Substitutions in a nanobody against a DUF370 protein

The target is a DUF370 domain-containing protein from a Clostridiaceae bacterium.

Target sequence: MAMYVNIGADIVMSAKNIIGVFDLDLLSAESVQPTNLKLLKMYEDSGFLHIIGDKIPRMAVLTLTGVWLSPLSPETLRQRLEKS

Starting nanobody, numbered sequentially along the chain: QVQLQESGGGTVQPGGSLKLSCSAAPELFSSSYIMGWFRQAPGQEREFVAGILMVGGRTYYADSVKGRFTISRDNAMNAVYLQMNSVKAEDTAVYYCAAQTRVSTTLGAETFDYWGQGTQVTVSS

Predicted structure:
Amino acid sequence: MAMYVNIGADIVMSAKNIIGVFDLDLLSAESVQPTNLKLLKMYEDSGFLHIIGDKIPRMAVLTLTGVWLSPLSPETLRQRLEKS
Amino acid sequence: QVQLQESGGGTVQPGGSLKLSCSAAPELFSSSYIMGWFRQAPGQEREFVAGILMVGGRTYYADSVKGRFTISRDNAMNAVYLQMNSVKAEDTAVYYCAAQTRVSTTLGAETFDYWGQGTQVTVSS
Repeated sequence: MAMYVNIGADIVMSAKNIIGVFDLDLLSAESVQPTNLKLLKMYEDSGFLHIIGDKIPRMAVLTLTGVWLSPLSPETLRQRLEKS
Repeated sequence: QVQLQESGGGTVQPGGSLKLSCSAAPELFSSSYIMGWFRQAPGQEREFVAGILMVGGRTYYADSVKGRFTISRDNAMNAVYLQMNSVKAEDTAVYYCAAQTRVSTTLGAETFDYWGQGTQVTVSS
């Protein structure tokens, strides 16, 4: 596992800070909608939401410092985390 | 039109300014991932103009309007705005408010599932 990983748009962080990686399409899908968007809005309101890059986000990265919205796919980030 | 209603269209001289407004039903406003503006000139397909990510407020612009148009929102009024500055003849079109309730990696018209009825903007000397 890499010590540091690029999570999009040249934002690099220690892999140890990453708690979870989520596909935003799954967070916007329902069963209990619009609860997932409300959760992201709560992070925004508390100052713990970070948006990376200029493109539409595809992935949410839960970290020790908050939630990061990134244009990378979750698969791409997982592959970066797994390089040896 | 019940879900999205545009207003503020009209005639403006080249180099002038105009502000468009879009009022959204509260449920649509709160459930939208991106809200934005498209425009359509006669004989053309609808083209993306500007969008705003409803979580975080990140904005997106077509290259043809960057630096001249500004999208913004008012969460209390369930509204989205398009400030059009330094307008050109090429900006003449019907402007549509639109909402995207499901994530997409593109901003093409096909990814937006709610549409207003449109408001005419005419740039003429």

All structures and binding outcomes here are computed, and none has been measured.

Q: What does L53Y do in the nanobody's CDR2?

A: Predicted affinity is essentially unchanged, so the starting design remains the incumbent. Tyrosine rests against target P57 as leucine does. Nearby, CDR1 gains contacts with target S28 and Q33 but loses one with target I56, perhaps an even trade.

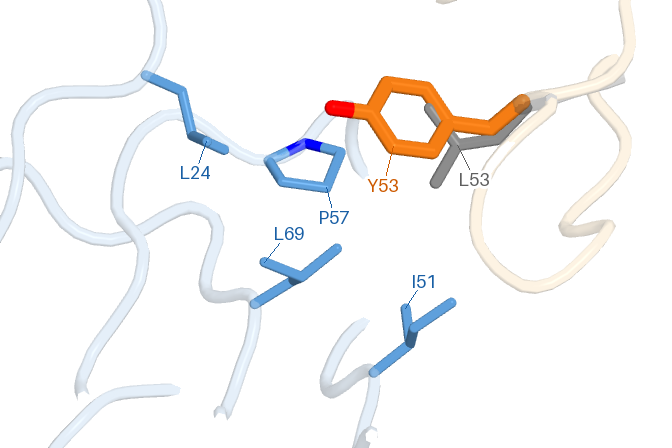
L53Y beside target I51 and P57, with the old side chain gray, the new one orange and target residues blue. These views use one predicted model apiece and draw its polar contacts as dashes; a bond that most other predictions lack is treated as absent in the text.

Q: How do V55A, G56H and R58Y fare together in CDR2?

A: The design is predicted to bind far more weakly. In the incumbent, binder V55 nestles against target L40, K41 and L49, while binder G56 hydrogen-bonds to target E44 and binder R58 to the backbone of target I51 and G53. The variant cannot be placed reliably, and no single substitution can be blamed.

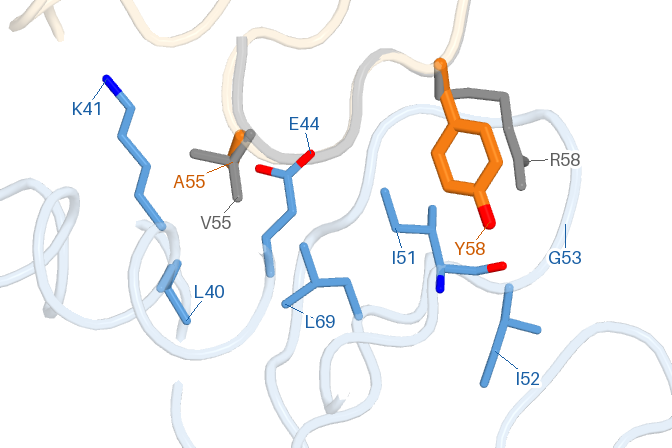
R58Y and V55A, overlaid on the earlier pose, near target L40, K41 and I51.

Q: What about S30W in CDR1?

A: The prediction hardly moves, and the incumbent stays. Serine makes a backbone hydrogen bond with target K41, whereas tryptophan only grazes that residue. The large ring apparently finds little to cover.

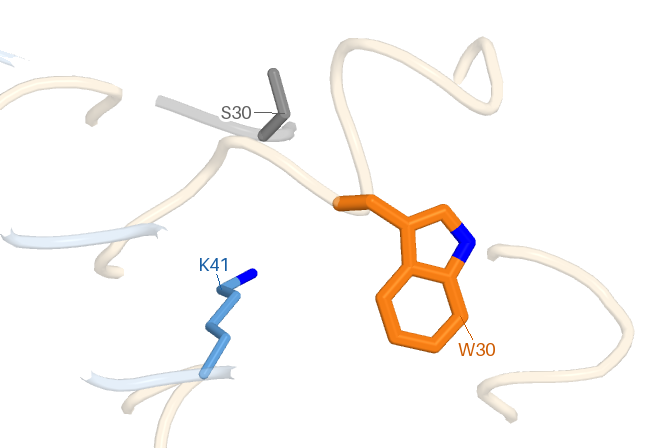
S30W beside target K41.

Q: What happens with Y60S in CDR2 and L107A in CDR3?

A: Predicted affinity falls sharply. Both original side chains lie against target I56, and the tyrosine also covers target K55. Shrinking both plausibly strips away nonpolar contact, though the variant has no dependable pose to confirm this.

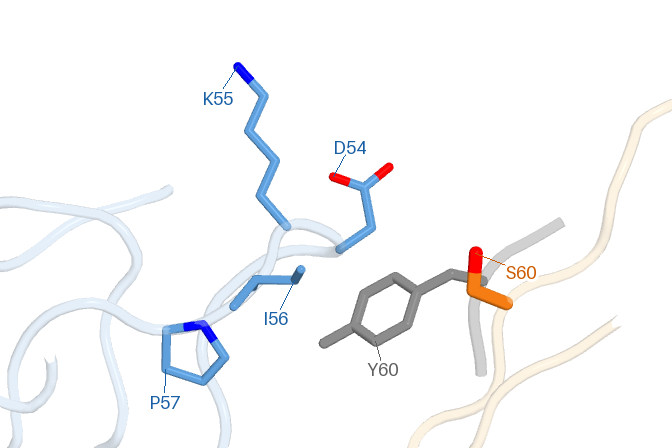
Y60S with target D54 through P57.

Q: How does the combination of Y33G, Y60I and T106L, one in each CDR, compare?

A: It comes out behind in the prediction. Glycine gives up the hydrogen bond from binder Y33 to the backbone of target P57. Isoleucine keeps contact with target I56 but not K55, and L106 finds no lasting partner. A new contact between binder R102 and target S28 seems too little to compensate.

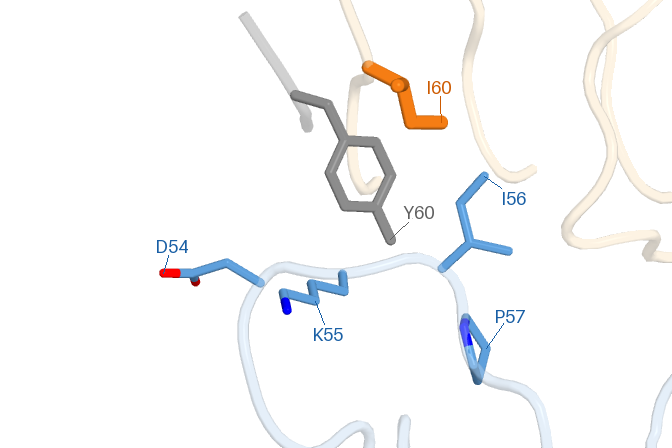
Y60I with target D54 through P57.

Q: What if Y60S is paired with T106D in CDR3?

A: The pair is predicted to destabilize the complex severely, and no reliable pose emerges. Binder T106 only brushes target I56, so suspicion falls on the missing tyrosine ring, although a new charge near that nonpolar residue could also be costly.

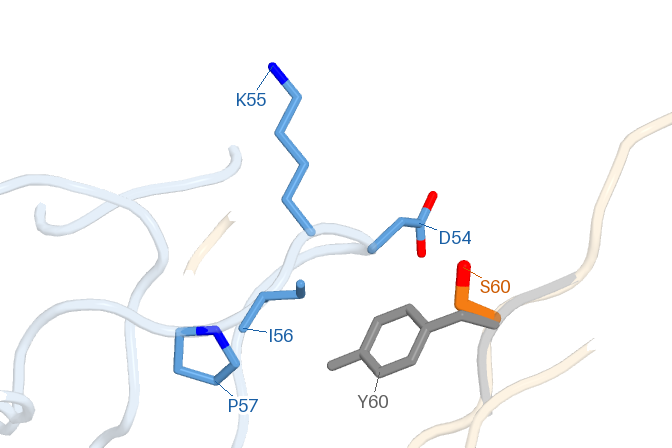
Y60S, overlaid on the earlier pose, with target D54 through P57.

Q: What does R58N do in CDR2?

A: Predicted binding stays about level, and the incumbent is kept. Asparagine still leans on target I51 but drops arginine's hydrogen bonds to the backbone of target I51 and G53. Those bonds appear dispensable.

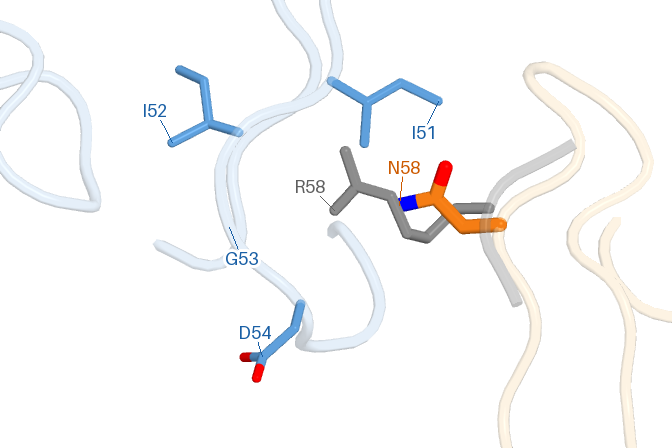
R58N with target I51 through D54.

Q: What does Y60R do in the same loop?

A: It is predicted to diminish binding greatly, leaving no trustworthy pose. This design isolates binder position 60. A flexible, positive arginine is probably a poor replacement for a ring lying across target I56 and the positively charged K55.

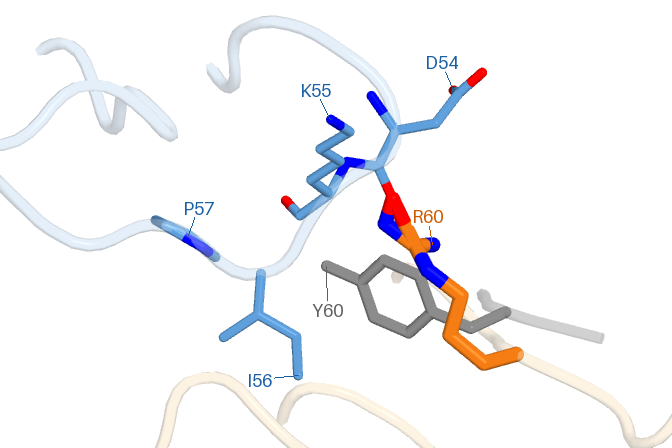
Y60R with target D54 through P57.

Q: How does T105S fare in CDR3?

A: It is predicted to bind more tightly and becomes the incumbent. Serine keeps threonine's contact with target R58 and adds side-chain and backbone hydrogen bonds with target D25. Binder L53 also reaches target I51. Removing a methyl group may let the loop settle closer to the aspartate.

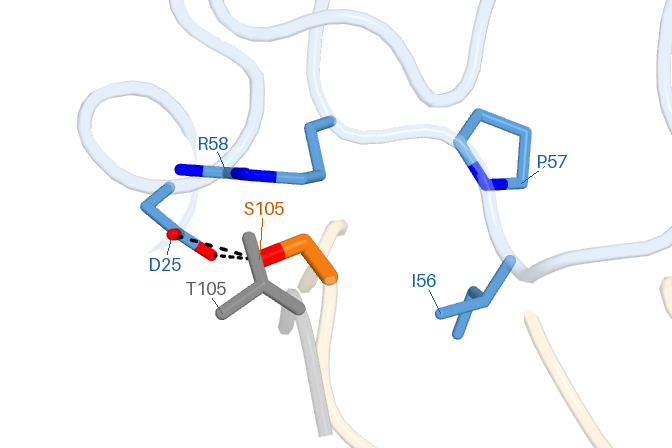
T105S near target D25 and R58, with the old binder overlaid on the new pose.

Q: What comes of Y33M, R58K and V103H, one in each CDR?

A: Predicted affinity rises, and all three are carried forward. Methionine retains contact with target L37 and adds S28. Lysine exchanges hydrogen bonds to the target backbone for a salt bridge with target D54. Histidine stays against target L24 and, offering polar atoms that valine's side chain lacks, hydrogen-bonds to target D25 and the P57 backbone, while its own backbone bonds to target S28.

The binder also gains backbone hydrogen bonds with target Q33, though binder S105 loses its backbone bond to target D25. The credit belongs to the set as a whole.

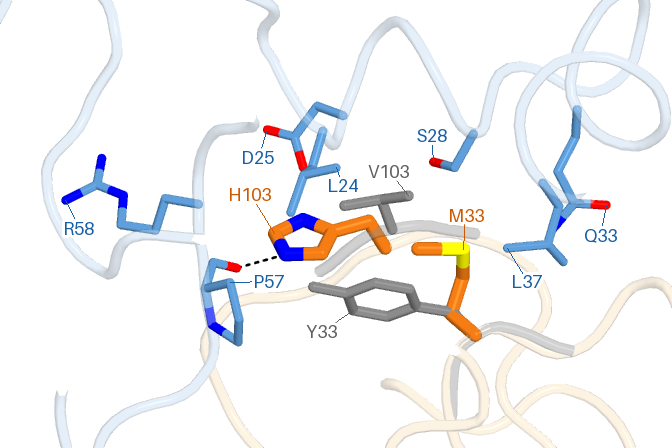
V103H and Y33M near target L24, D25, S28 and L37, with the old binder overlaid on the new pose.

Q: What about V55I and K58S in CDR2, with S104G in CDR3?

A: This design is predicted to bind more weakly. Isoleucine trades target L49 for L37, while serine loses the salt bridge to target D54 and scarcely reaches I51. Glycine, like the serine it replaces, hardly meets the target. It may loosen CDR3, since binder H103 loses its bond to target D25.

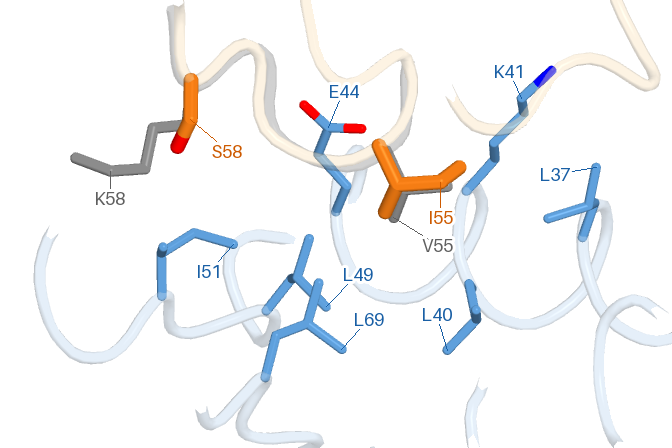
V55I and K58S near target L37, L40, L49 and I51.

Q: How do T101R and L107F fare in CDR3?

A: Together they are predicted to stabilize the complex, giving a new incumbent. Arginine keeps the backbone hydrogen bond to target Q33, and phenylalanine takes over leucine's place against target I56. Neighboring binder R102 now forms a salt bridge and a hydrogen bond with target D25, though binder H103 loses its bond there and binder K58 its salt bridge to target D54. The broader ring or a repositioned loop could explain the gain.

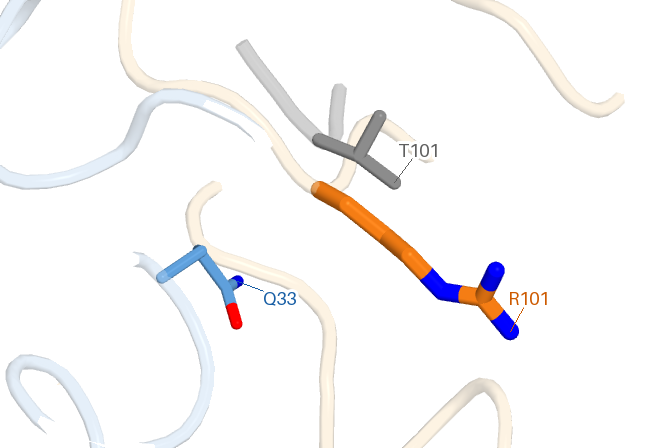
T101R beside target Q33.

Q: What happens with M33H, V55N and S105F, spread across the CDRs?

A: Predicted affinity drops steeply, and the variant has no credible placement. The original residues touch target S28, L40 and R58, respectively. A polar asparagine may suit the leucine badly, and phenylalanine may crowd the space serine occupies, but these effects cannot be separated.

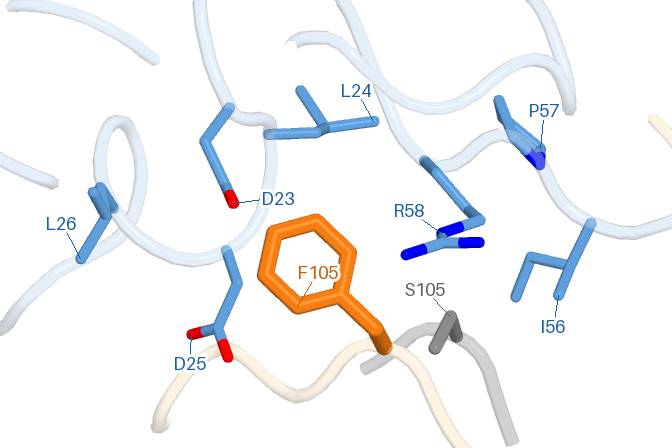
S105F, overlaid on the earlier pose, near target D25 and R58.

Q: How does S31Q in CDR1 do alongside G56L and Y60W in CDR2?

A: The design comes out far behind in the prediction. Backbone hydrogen bonds to target Q33 and E44 survive, leucine spreads onto target L49, H50 and I51, and tryptophan adds contacts with target D54 and P57. However, binder M33, L53 and V55 lose their hold on target S28, P57 and L40. The added bulk may push the loops out of position, though the contacts alone do not explain so large a fall.

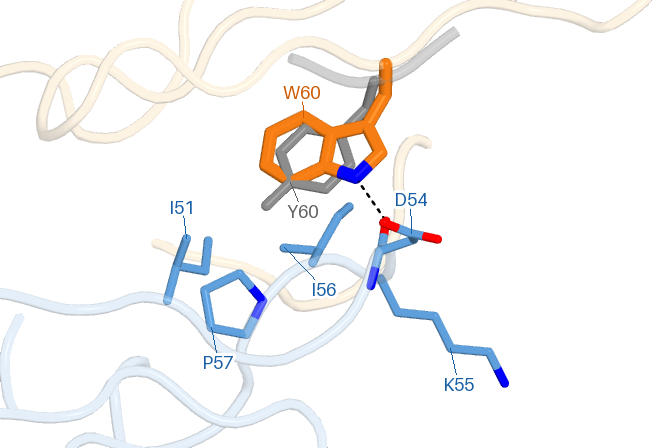
Y60W near target D54, K55, I56 and P57.

Q: What does L53D do in CDR2?

A: It is predicted to bind much more weakly. Aspartate almost loses touch with target P57, and binder K58 slips off target I51. Since tyrosine was tolerated here, the position seems to need nonpolar surface, and a partly buried charge would be expensive.

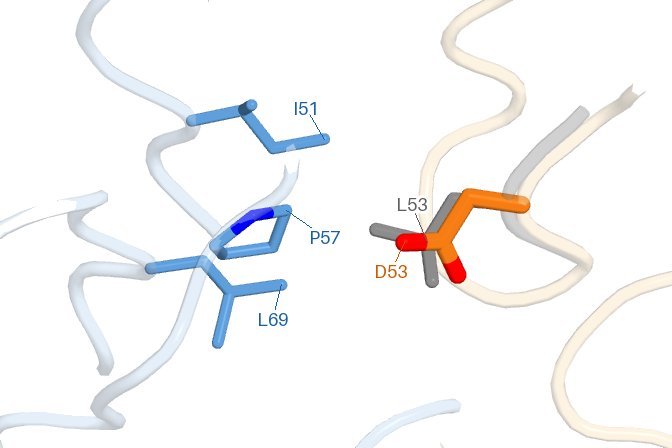
L53D near target I51, P57 and L69.

Q: What about V55A, K58Y and Y60R, all in CDR2?

A: They are predicted to diminish binding. Alanine still touches target L40. R60 has no stable contact, but Y58 stretches over target K55, I56 and P57, perhaps partly replacing the lost ring. Binder R102 also loses its salt bridge to target D25.

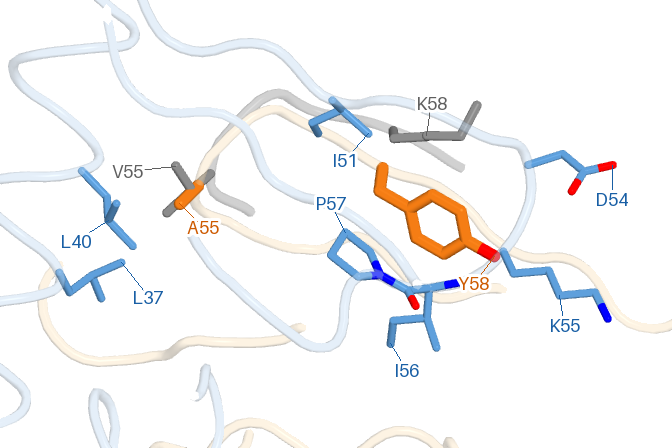
K58Y and V55A near target L40, I51, K55 and I56.

Q: How do R101N and S105K fare in CDR3?

A: Predicted affinity falls a long way. Asparagine preserves the backbone bond to target Q33. Lysine forms a salt bridge with target D25 but sits close to the like-charged target R58, and binder R102 loses its grip on target D25 and S28. The lysine may be displacing a better partner while adding repulsion.

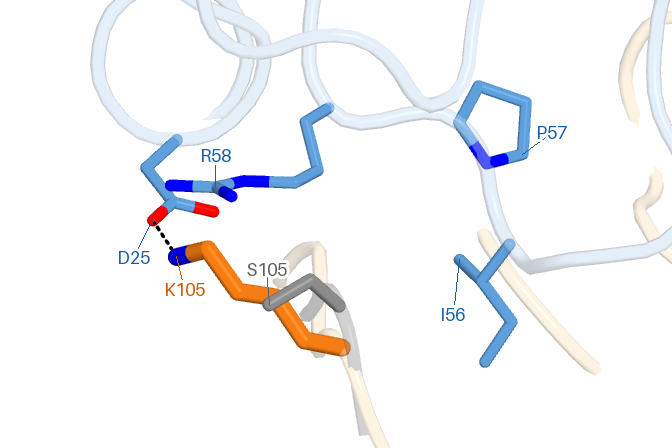
S105K near target D25 and R58.

The best design overall carries Y33M, R58K, T101R, V103H, T105S and L107F. It is predicted to bind far more tightly than the start, with a confidently modelled interface.

Final sequence: QVQLQESGGGTVQPGGSLKLSCSAAPELFSSSMIMGWFRQAPGQEREFVAGILMVGGKTYYADSVKGRFTISRDNAMNAVYLQMNSVKAEDTAVYYCAAQRRHSSTFGAETFDYWGQGTQVTVSS

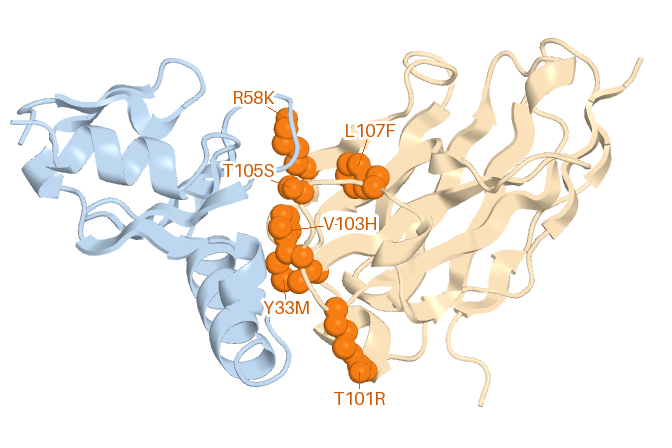
The final complex, with the target pale blue, the binder pale orange and side chains that differ from the start as orange spheres.

The predictions favor a binder that covers target K55, I56 and P57 with nonpolar and aromatic side chains: tyrosine at binder position 60, leucine or tyrosine at 53, and I34 and F107 against the isoleucine. Around target D25 and S28 they favor polar partners, with binder R102 supplying the salt bridge, H103 the hydrogen bonds to target S28 and P57, and a small serine at 105 fitting beside target R58. Binder V55 against target L40, the salt bridge from framework R73 to target E44, and backbone bonds to target Q33, K41 and E44 complete the interface. Binder positions 30 and 58 look more forgiving.

The clearest things to avoid, by these predictions, are aspartate at binder position 53 and arginine at 60. Bulky replacements at binder 56 and 105 also look risky, although they appear only in combination with other substitutions.